# Fitting a minibinder to a Microvirga BON domain

The binder covers an exposed β-strand and its neighbouring loops on a BON domain-containing protein from Microvirga. It is 75 residues long, and lays a short strand alongside the target's while its third helix crosses the adjoining surface.

Target sequence: MPDLHVLTSNQQPMDQDNNIVLTEVVRPGRGMEYTVTVSIDGTAIAVSGPFLTLDDAVDQANDQAKHYALDPIYFRREQA

Starting binder: QNFSGFSEEELIQFLEDAKEKGNFVFESFSEEDFELLLKVVEELAEEDPDFEFFVEQVKKVLEMAKRKKERRENQ

Here is the predicted structure of the unmutated complex.
Amino acid sequence: MPDLHVLTSNQQPMDQDNNIVLTEVVRPGRGMEYTVTVSIDGTAIAVSGPFLTLDDAVDQANDQAKHYALDPIYFRREQA
Amino acid sequence: QNFSGFSEEELIQFLEDAKEKGNFVFESFSEEDFELLLKVVEELAEEDPDFEFFVEQVKKVLEMAKRKKERRENQ
């Protein structure tokens, strides 16, 4: 299990232009959905999801991080 | 036109493929391509709610591109 670096509300990835962020979206009454977003040169270039489990999103994030040579994987929680 | 190569029909196919795979990649898209993509995906989402996720993601990508452009122009 890779270590996820949690972003608090005021934190940004260390490299703001090149990063991978796993986002948890909390939807009242529907549960949680997860999205993986890869940014290169300040532009989102790949988006995966929605995943219904954290484990599936982590698997995708690991594959994407390896493919794009990004480290660490960040985690952010959002309210829908 | 030299930097925009996607028709609406090509974008519809792109979105249908992305929906099936749950993953979409924009490495060759210009800002104009994203604006057209947003229009197309909003129209698809009116009939098929499975595209609502993609509407949200395209909007976020455009917002990121605009903020990056503003940052570089102001610095």

Every structure and outcome here is computed, with no experiment behind it. Each step swaps binder residues in the incumbent, the best design so far.

## 1. M64F

Q: After M64F, does predicted binding go down?

A: Yes, it goes down. M64, on helix 3, rests against the target's A44. With phenylalanine, the model cannot place the binder reliably, perhaps because a rigid ring fits poorly here.

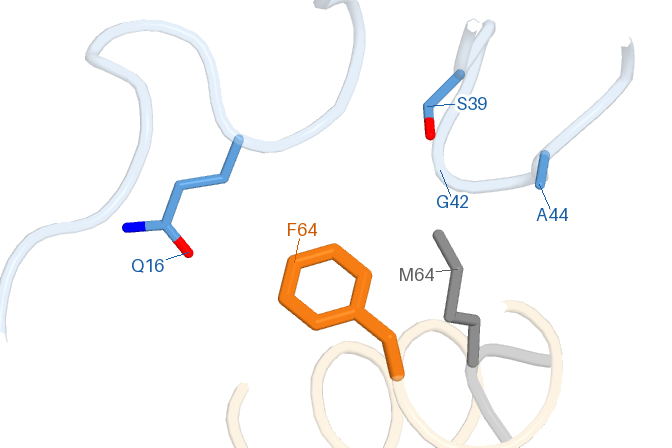
M64F near target Q16, S39, G42 and A44, with the old side chain gray, the new one orange and target residues blue. Each close-up shows one of several predicted models, with close polar atoms joined by dashes; the text follows the consensus of the predictions, so the two can differ.

## 2. V25G

Q: Does V25G retain less predicted affinity than the incumbent?

A: No, about the same. Valine on the binder's strand only grazes target I45 and A46, and glycine is similarly peripheral. Small contact gains and losses occur elsewhere, and V25 stays.

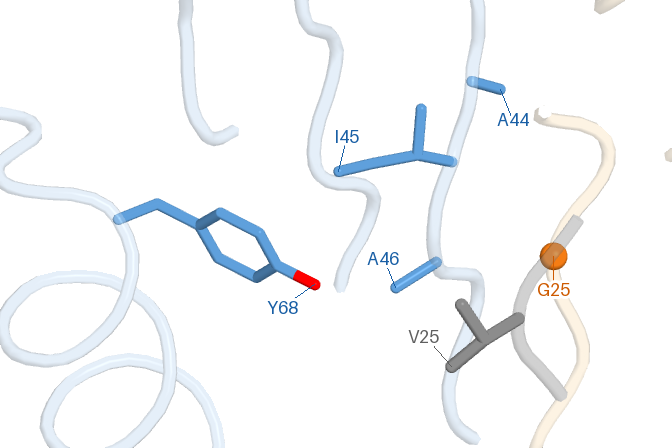
V25G beside target A44, I45, A46 and Y68.

## 3. F24M

Q: Would F24M tighten or loosen the modelled grip?

A: Tighten it greatly, and M24 is carried forward. Both residues form a backbone hydrogen bond with target V47 and lean on its side chain. Flexible methionine may settle more comfortably, but the contacts don't explain the gain.

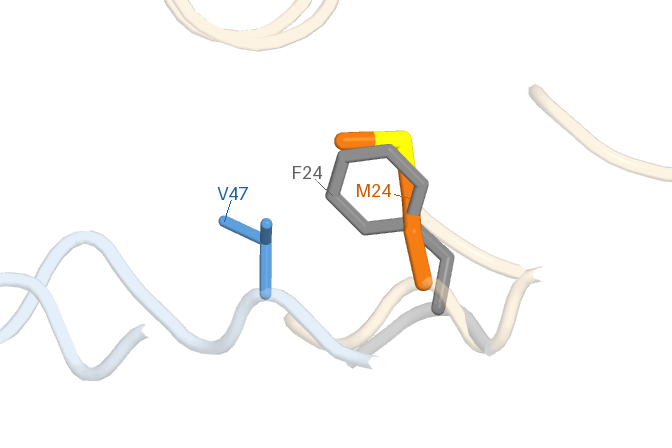
F24M next to target V47.

## 4. M64Q

Q: Does M64Q lower predicted binding?

A: No, it goes up, and Q64 joins the incumbent. Methionine lies against target T43 and A44. Glutamine lies against G42 and T43, adding hydrogen bonds to S39 and the G42 backbone. Its slim shape and amide tip seem to suit this polar turn.

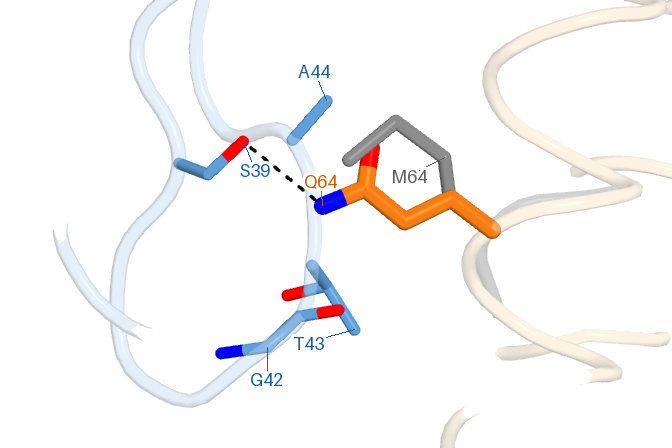
M64Q among target S39, G42, T43 and A44.

## 5. M24N, F34L, E56D

Q: Does the M24N, F34L, E56D variant keep less predicted affinity?

A: Yes, far less, with no dependable placement. The swaps put a polar group by the target's hydrophobic V47, shrink a helix 2 residue near target A44, and shorten the acid paired with target R27. Any could be responsible.

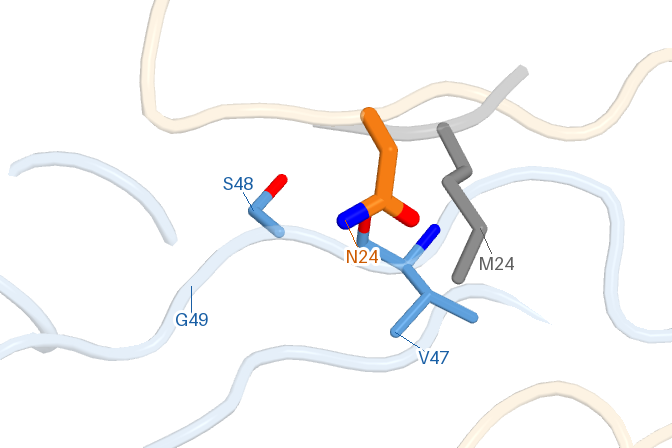
M24N near target V47, S48 and G49.

## 6. F26V

Q: Would F26V tighten or loosen the predicted grip?

A: Loosen it sharply. F26, just past the binder's strand, covers target A44, I45 and V47. Valine keeps the backbone hydrogen bond to I45 but touches only that residue, so it may be too short for this hydrophobic patch.

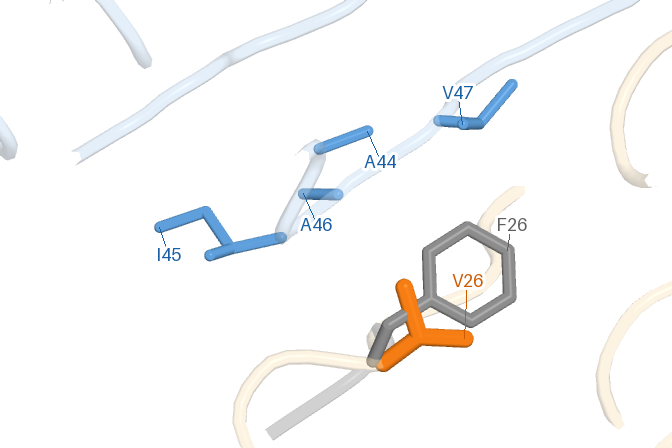
F26V against target A44, I45, A46 and V47.

## 7. N23Y, F53T, E56Y

Q: After N23Y, F53T and E56Y, does modelled binding drop?

A: Yes, it drops. Y23 trades a hydrogen bond to target S48 for packing. T53 bonds to target E33 and still touches P50, but gives up T35 and G49. Y56 loses the salt bridge to target R27, reaching V25, E78 and A80 instead. The new contacts apparently don't repay the losses.

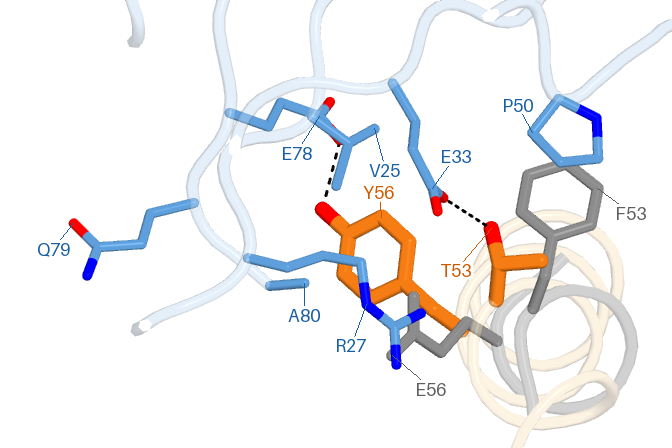
F53T and E56Y near target V25, R27, E33, P50, E78 and A80.

## 8. F26Y

Q: Does F26Y hold less computed affinity than the incumbent?

A: Yes, much less, and the binder's position becomes uncertain. Tyrosine adds only a hydroxyl to the ring covering target A44, I45 and V47, which suggests that this spot lacks room or a partner for it.

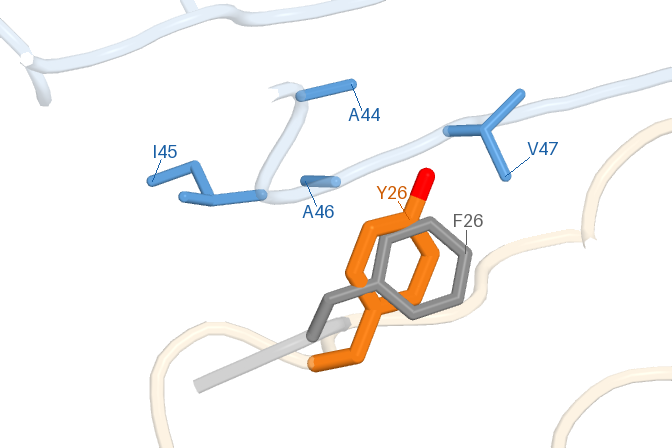
F26Y beside target A44, I45, A46 and V47.

## 9. D17E

Q: Would D17E tighten or loosen the modelled hold?

A: Neither, likely. The binder's D17 sits on helix 1, and neither acid makes lasting contact with the target. D17 stays.

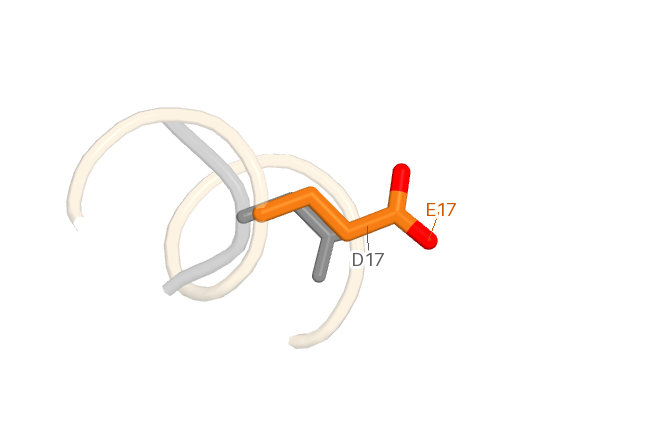
D17E, with no target residue close enough to draw.

## 10. N23Q, F26Y, E56M

Q: With N23Q, F26Y and E56M, does predicted binding fall?

A: Yes, steeply, and no reliable complex emerges. The swaps lengthen the partner of target S48, restore the hydroxyl from step 8 and remove the charge facing target R27. F26Y alone does comparable damage, so we learn little about the others.

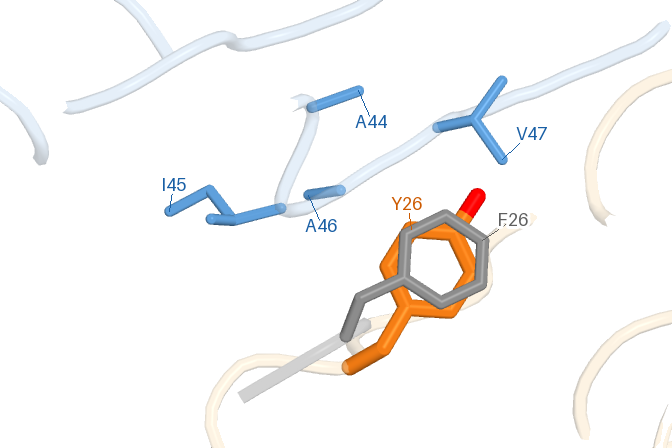
F26Y from this variant, near target A44, I45, A46 and V47.

## 11. F34Y

Q: Does F34Y retain less predicted affinity?

A: Yes, less. Either ring only brushes the target around A44, but neighbours shift. Binder F26 leaves A44, Q64 moves its backbone-directed hydrogen bond from target G42 to A44, and K68 loses its salt bridge to target D41. The cost looks indirect.

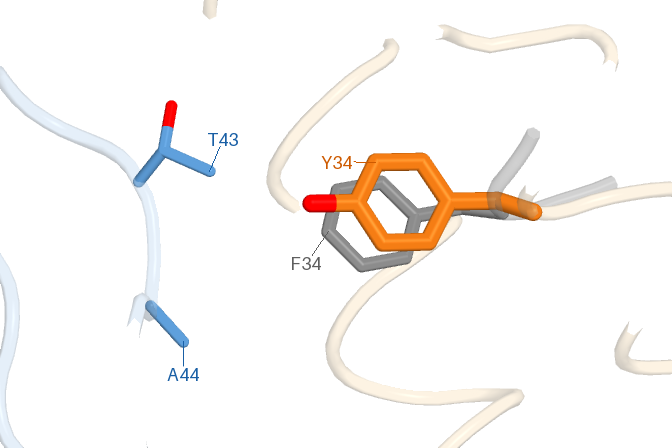
F34Y near target T43 and A44.

## 12. Q64H

Q: Would Q64H tighten or loosen the computed grip?

A: Loosen it considerably. Histidine just skims target G42, losing glutamine's hydrogen bonds to S39 and G42, and the salt bridge from binder K68 goes too. Together with step 1, this suggests that rings fit badly here, even polar ones.

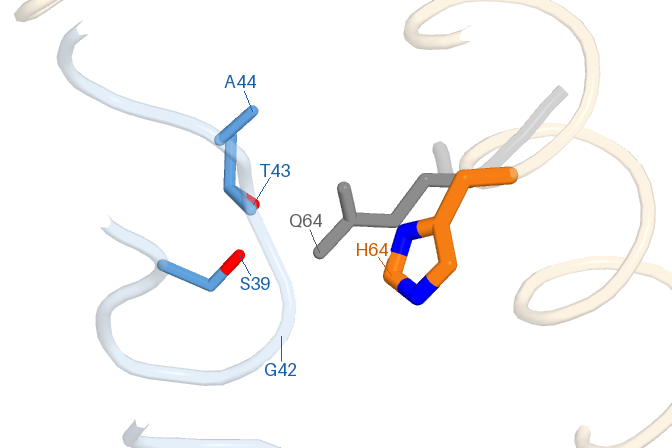
Q64H by target S39, G42, T43 and A44.

## 13. G22L, F53M, R71Q

Q: After G22L, F53M and R71Q, does predicted binding decline?

A: Yes, drastically, leaving no trustworthy placement. In the incumbent, G22 bonds backbone to backbone with target G49, F53 covers target T35, G49 and P50, and R71 pairs with target D17. Losing the ring or the charge could hurt, but neither is isolated.

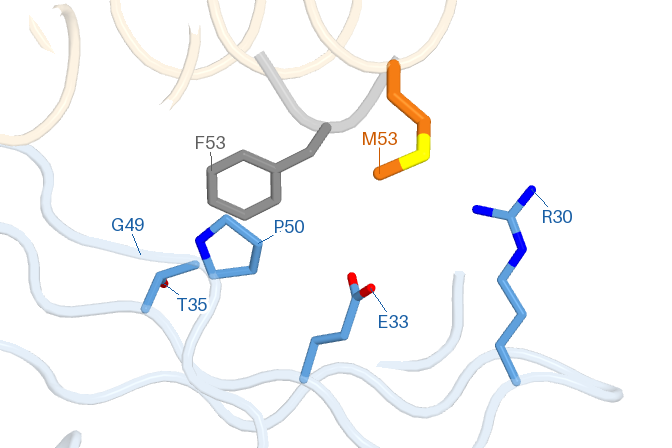
F53M, laid onto the earlier design's pose, near target R30, E33, T35, G49 and P50.

## 14. K68Y

Q: Does K68Y keep less modelled affinity than the incumbent?

A: No, roughly as much. Lysine on helix 3 forms a salt bridge and a hydrogen bond with target D41. Tyrosine instead rests against target D17, D41 and G42, apparently an even trade. K68 stays.

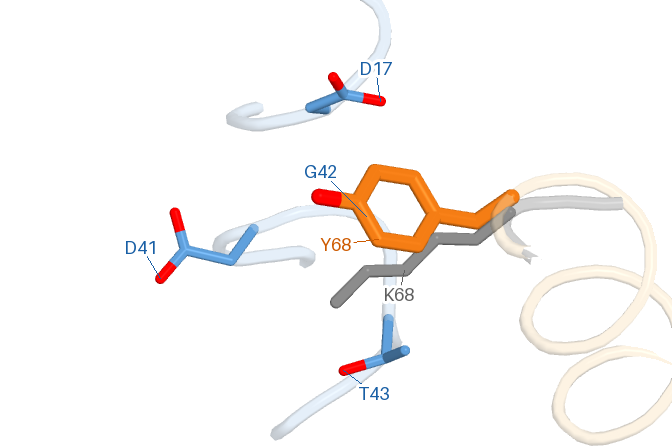
K68Y among target D17, D41, G42 and T43.

## 15. N23F, F53L, F54L

Q: Would N23F, F53L and F54L tighten or loosen the predicted grip?

A: Loosen it severely, and the model finds no convincing arrangement. The swaps remove the amide that bonds to target S48, the ring over target T35, G49 and P50, and a second ring at the fringe of G49. Their effects can't be separated.

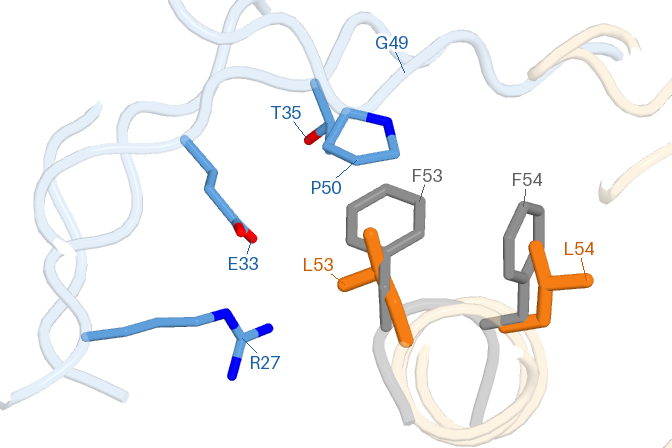
F53L and F54L near target R27, E33, T35, G49 and P50.

## 16. F53W

Q: After F53W, does computed binding go down?

A: No, it rises, and W53 enters the incumbent. Tryptophan keeps target T35, G49 and P50, extends to V47 and S48, and hydrogen-bonds to T35. That broader cover seems to outweigh binder F26 leaving target A44 and binder E56 nearing the like-charged target E33.

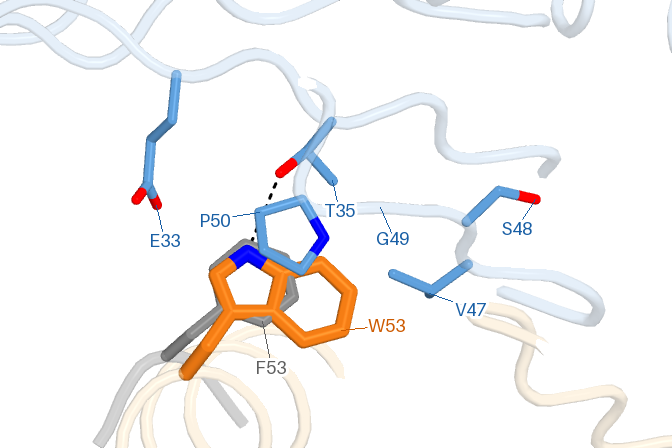
F53W over target E33, T35, V47, S48, G49 and P50.

## 17. W53S

Q: Does W53S retain less predicted affinity?

A: Yes, far less. Serine loses tryptophan's packing and its hydrogen bond, making only glancing contact with target R27, E33 and P50. This site appears to need a large surface.

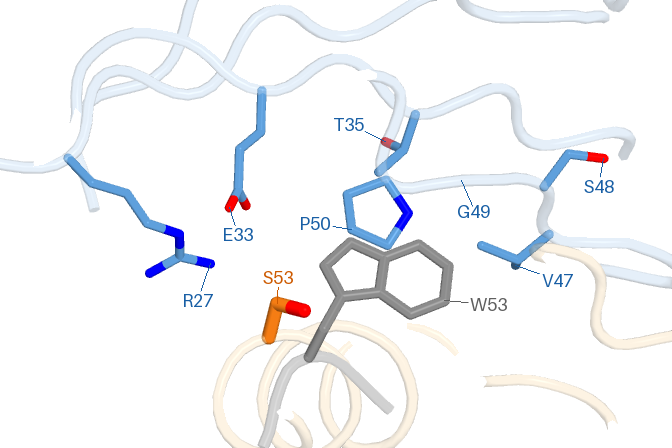
W53S near target R27, E33, T35, V47, S48, G49 and P50.

## 18. F26L

Q: Would F26L tighten or loosen the modelled grip?

A: Probably neither, so F26 stays. Leucine keeps its packing and backbone bond with target I45 but loses V47. Valine had the same contacts and fared much worse, in an earlier incumbent, so contacts don't explain the difference. Leucine's extra length may help.

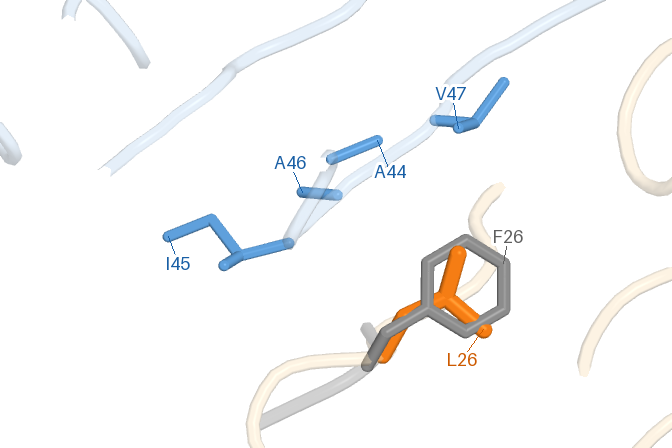
F26L against target A44, I45, A46 and V47.

## 19. G22H, N23I, V25I

Q: With G22H, N23I and V25I, does predicted binding go down?

A: No, it goes up, and all three are kept. H22 preserves the backbone bond to target G49, I23 packs against target S48 in place of a hydrogen bond, and I25 still only grazes target I45 and A46. Binder K68 loses its salt bridge. Isoleucine's preference for strands may help, but no single swap can be credited.

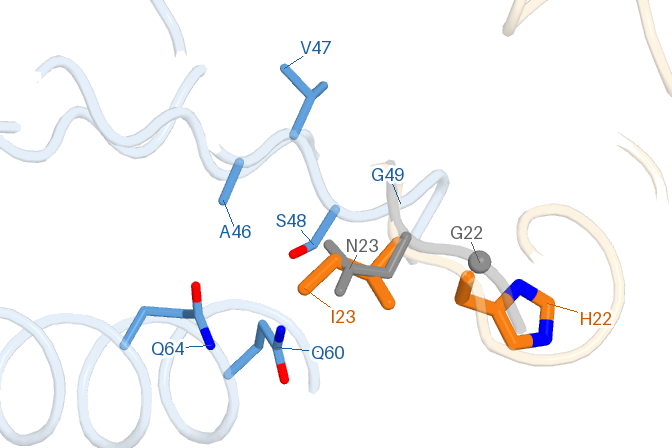
N23I and G22H near target A46, V47, S48, G49, Q60 and Q64.

## What this target wants

The best design comes from step 19 and carries G22H, N23I, F24M, V25I, F53W and M64Q. Its interface is modelled with confidence, and its predicted binding is far better than the start's.

Final binder: QNFSGFSEEELIQFLEDAKEKHIMIFESFSEEDFELLLKVVEELAEEDPDFEWFVEQVKKVLEQAKRKKERRENQ

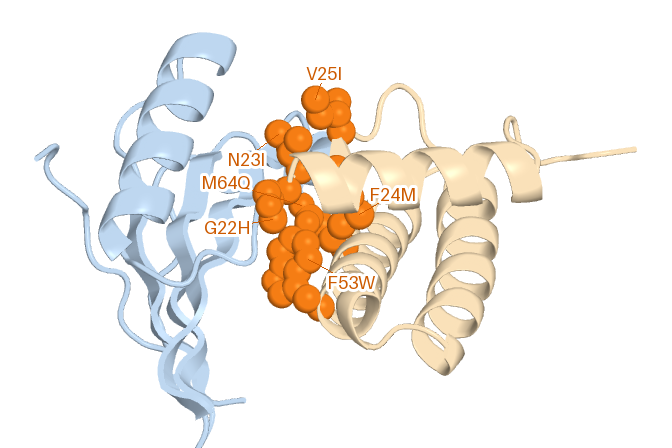
The final complex, with the target pale blue, the binder pale orange and changed side chains as orange spheres.

The predictions favor a binder whose positions 22, 24 and 26 pair backbone to backbone with target G49, V47 and I45. They prefer methionine to phenylalanine at 24, and phenylalanine or leucine at 26. Histidine at 22 with isoleucines at 23 and 25 works as a set.

On helix 3, they favor tryptophan at 53, spread over target T35 and V47 to P50, and glutamine at 64, bonding to target S39 and G42. Binder E56, K60 and R71 keep salt bridges to target R27, E78 and D17, though none is tested alone. Position 68 accepts lysine or tyrosine.

The predictions argue against valine or tyrosine at 26, tyrosine at 34, a small side chain at 53, and phenylalanine or histidine at 64.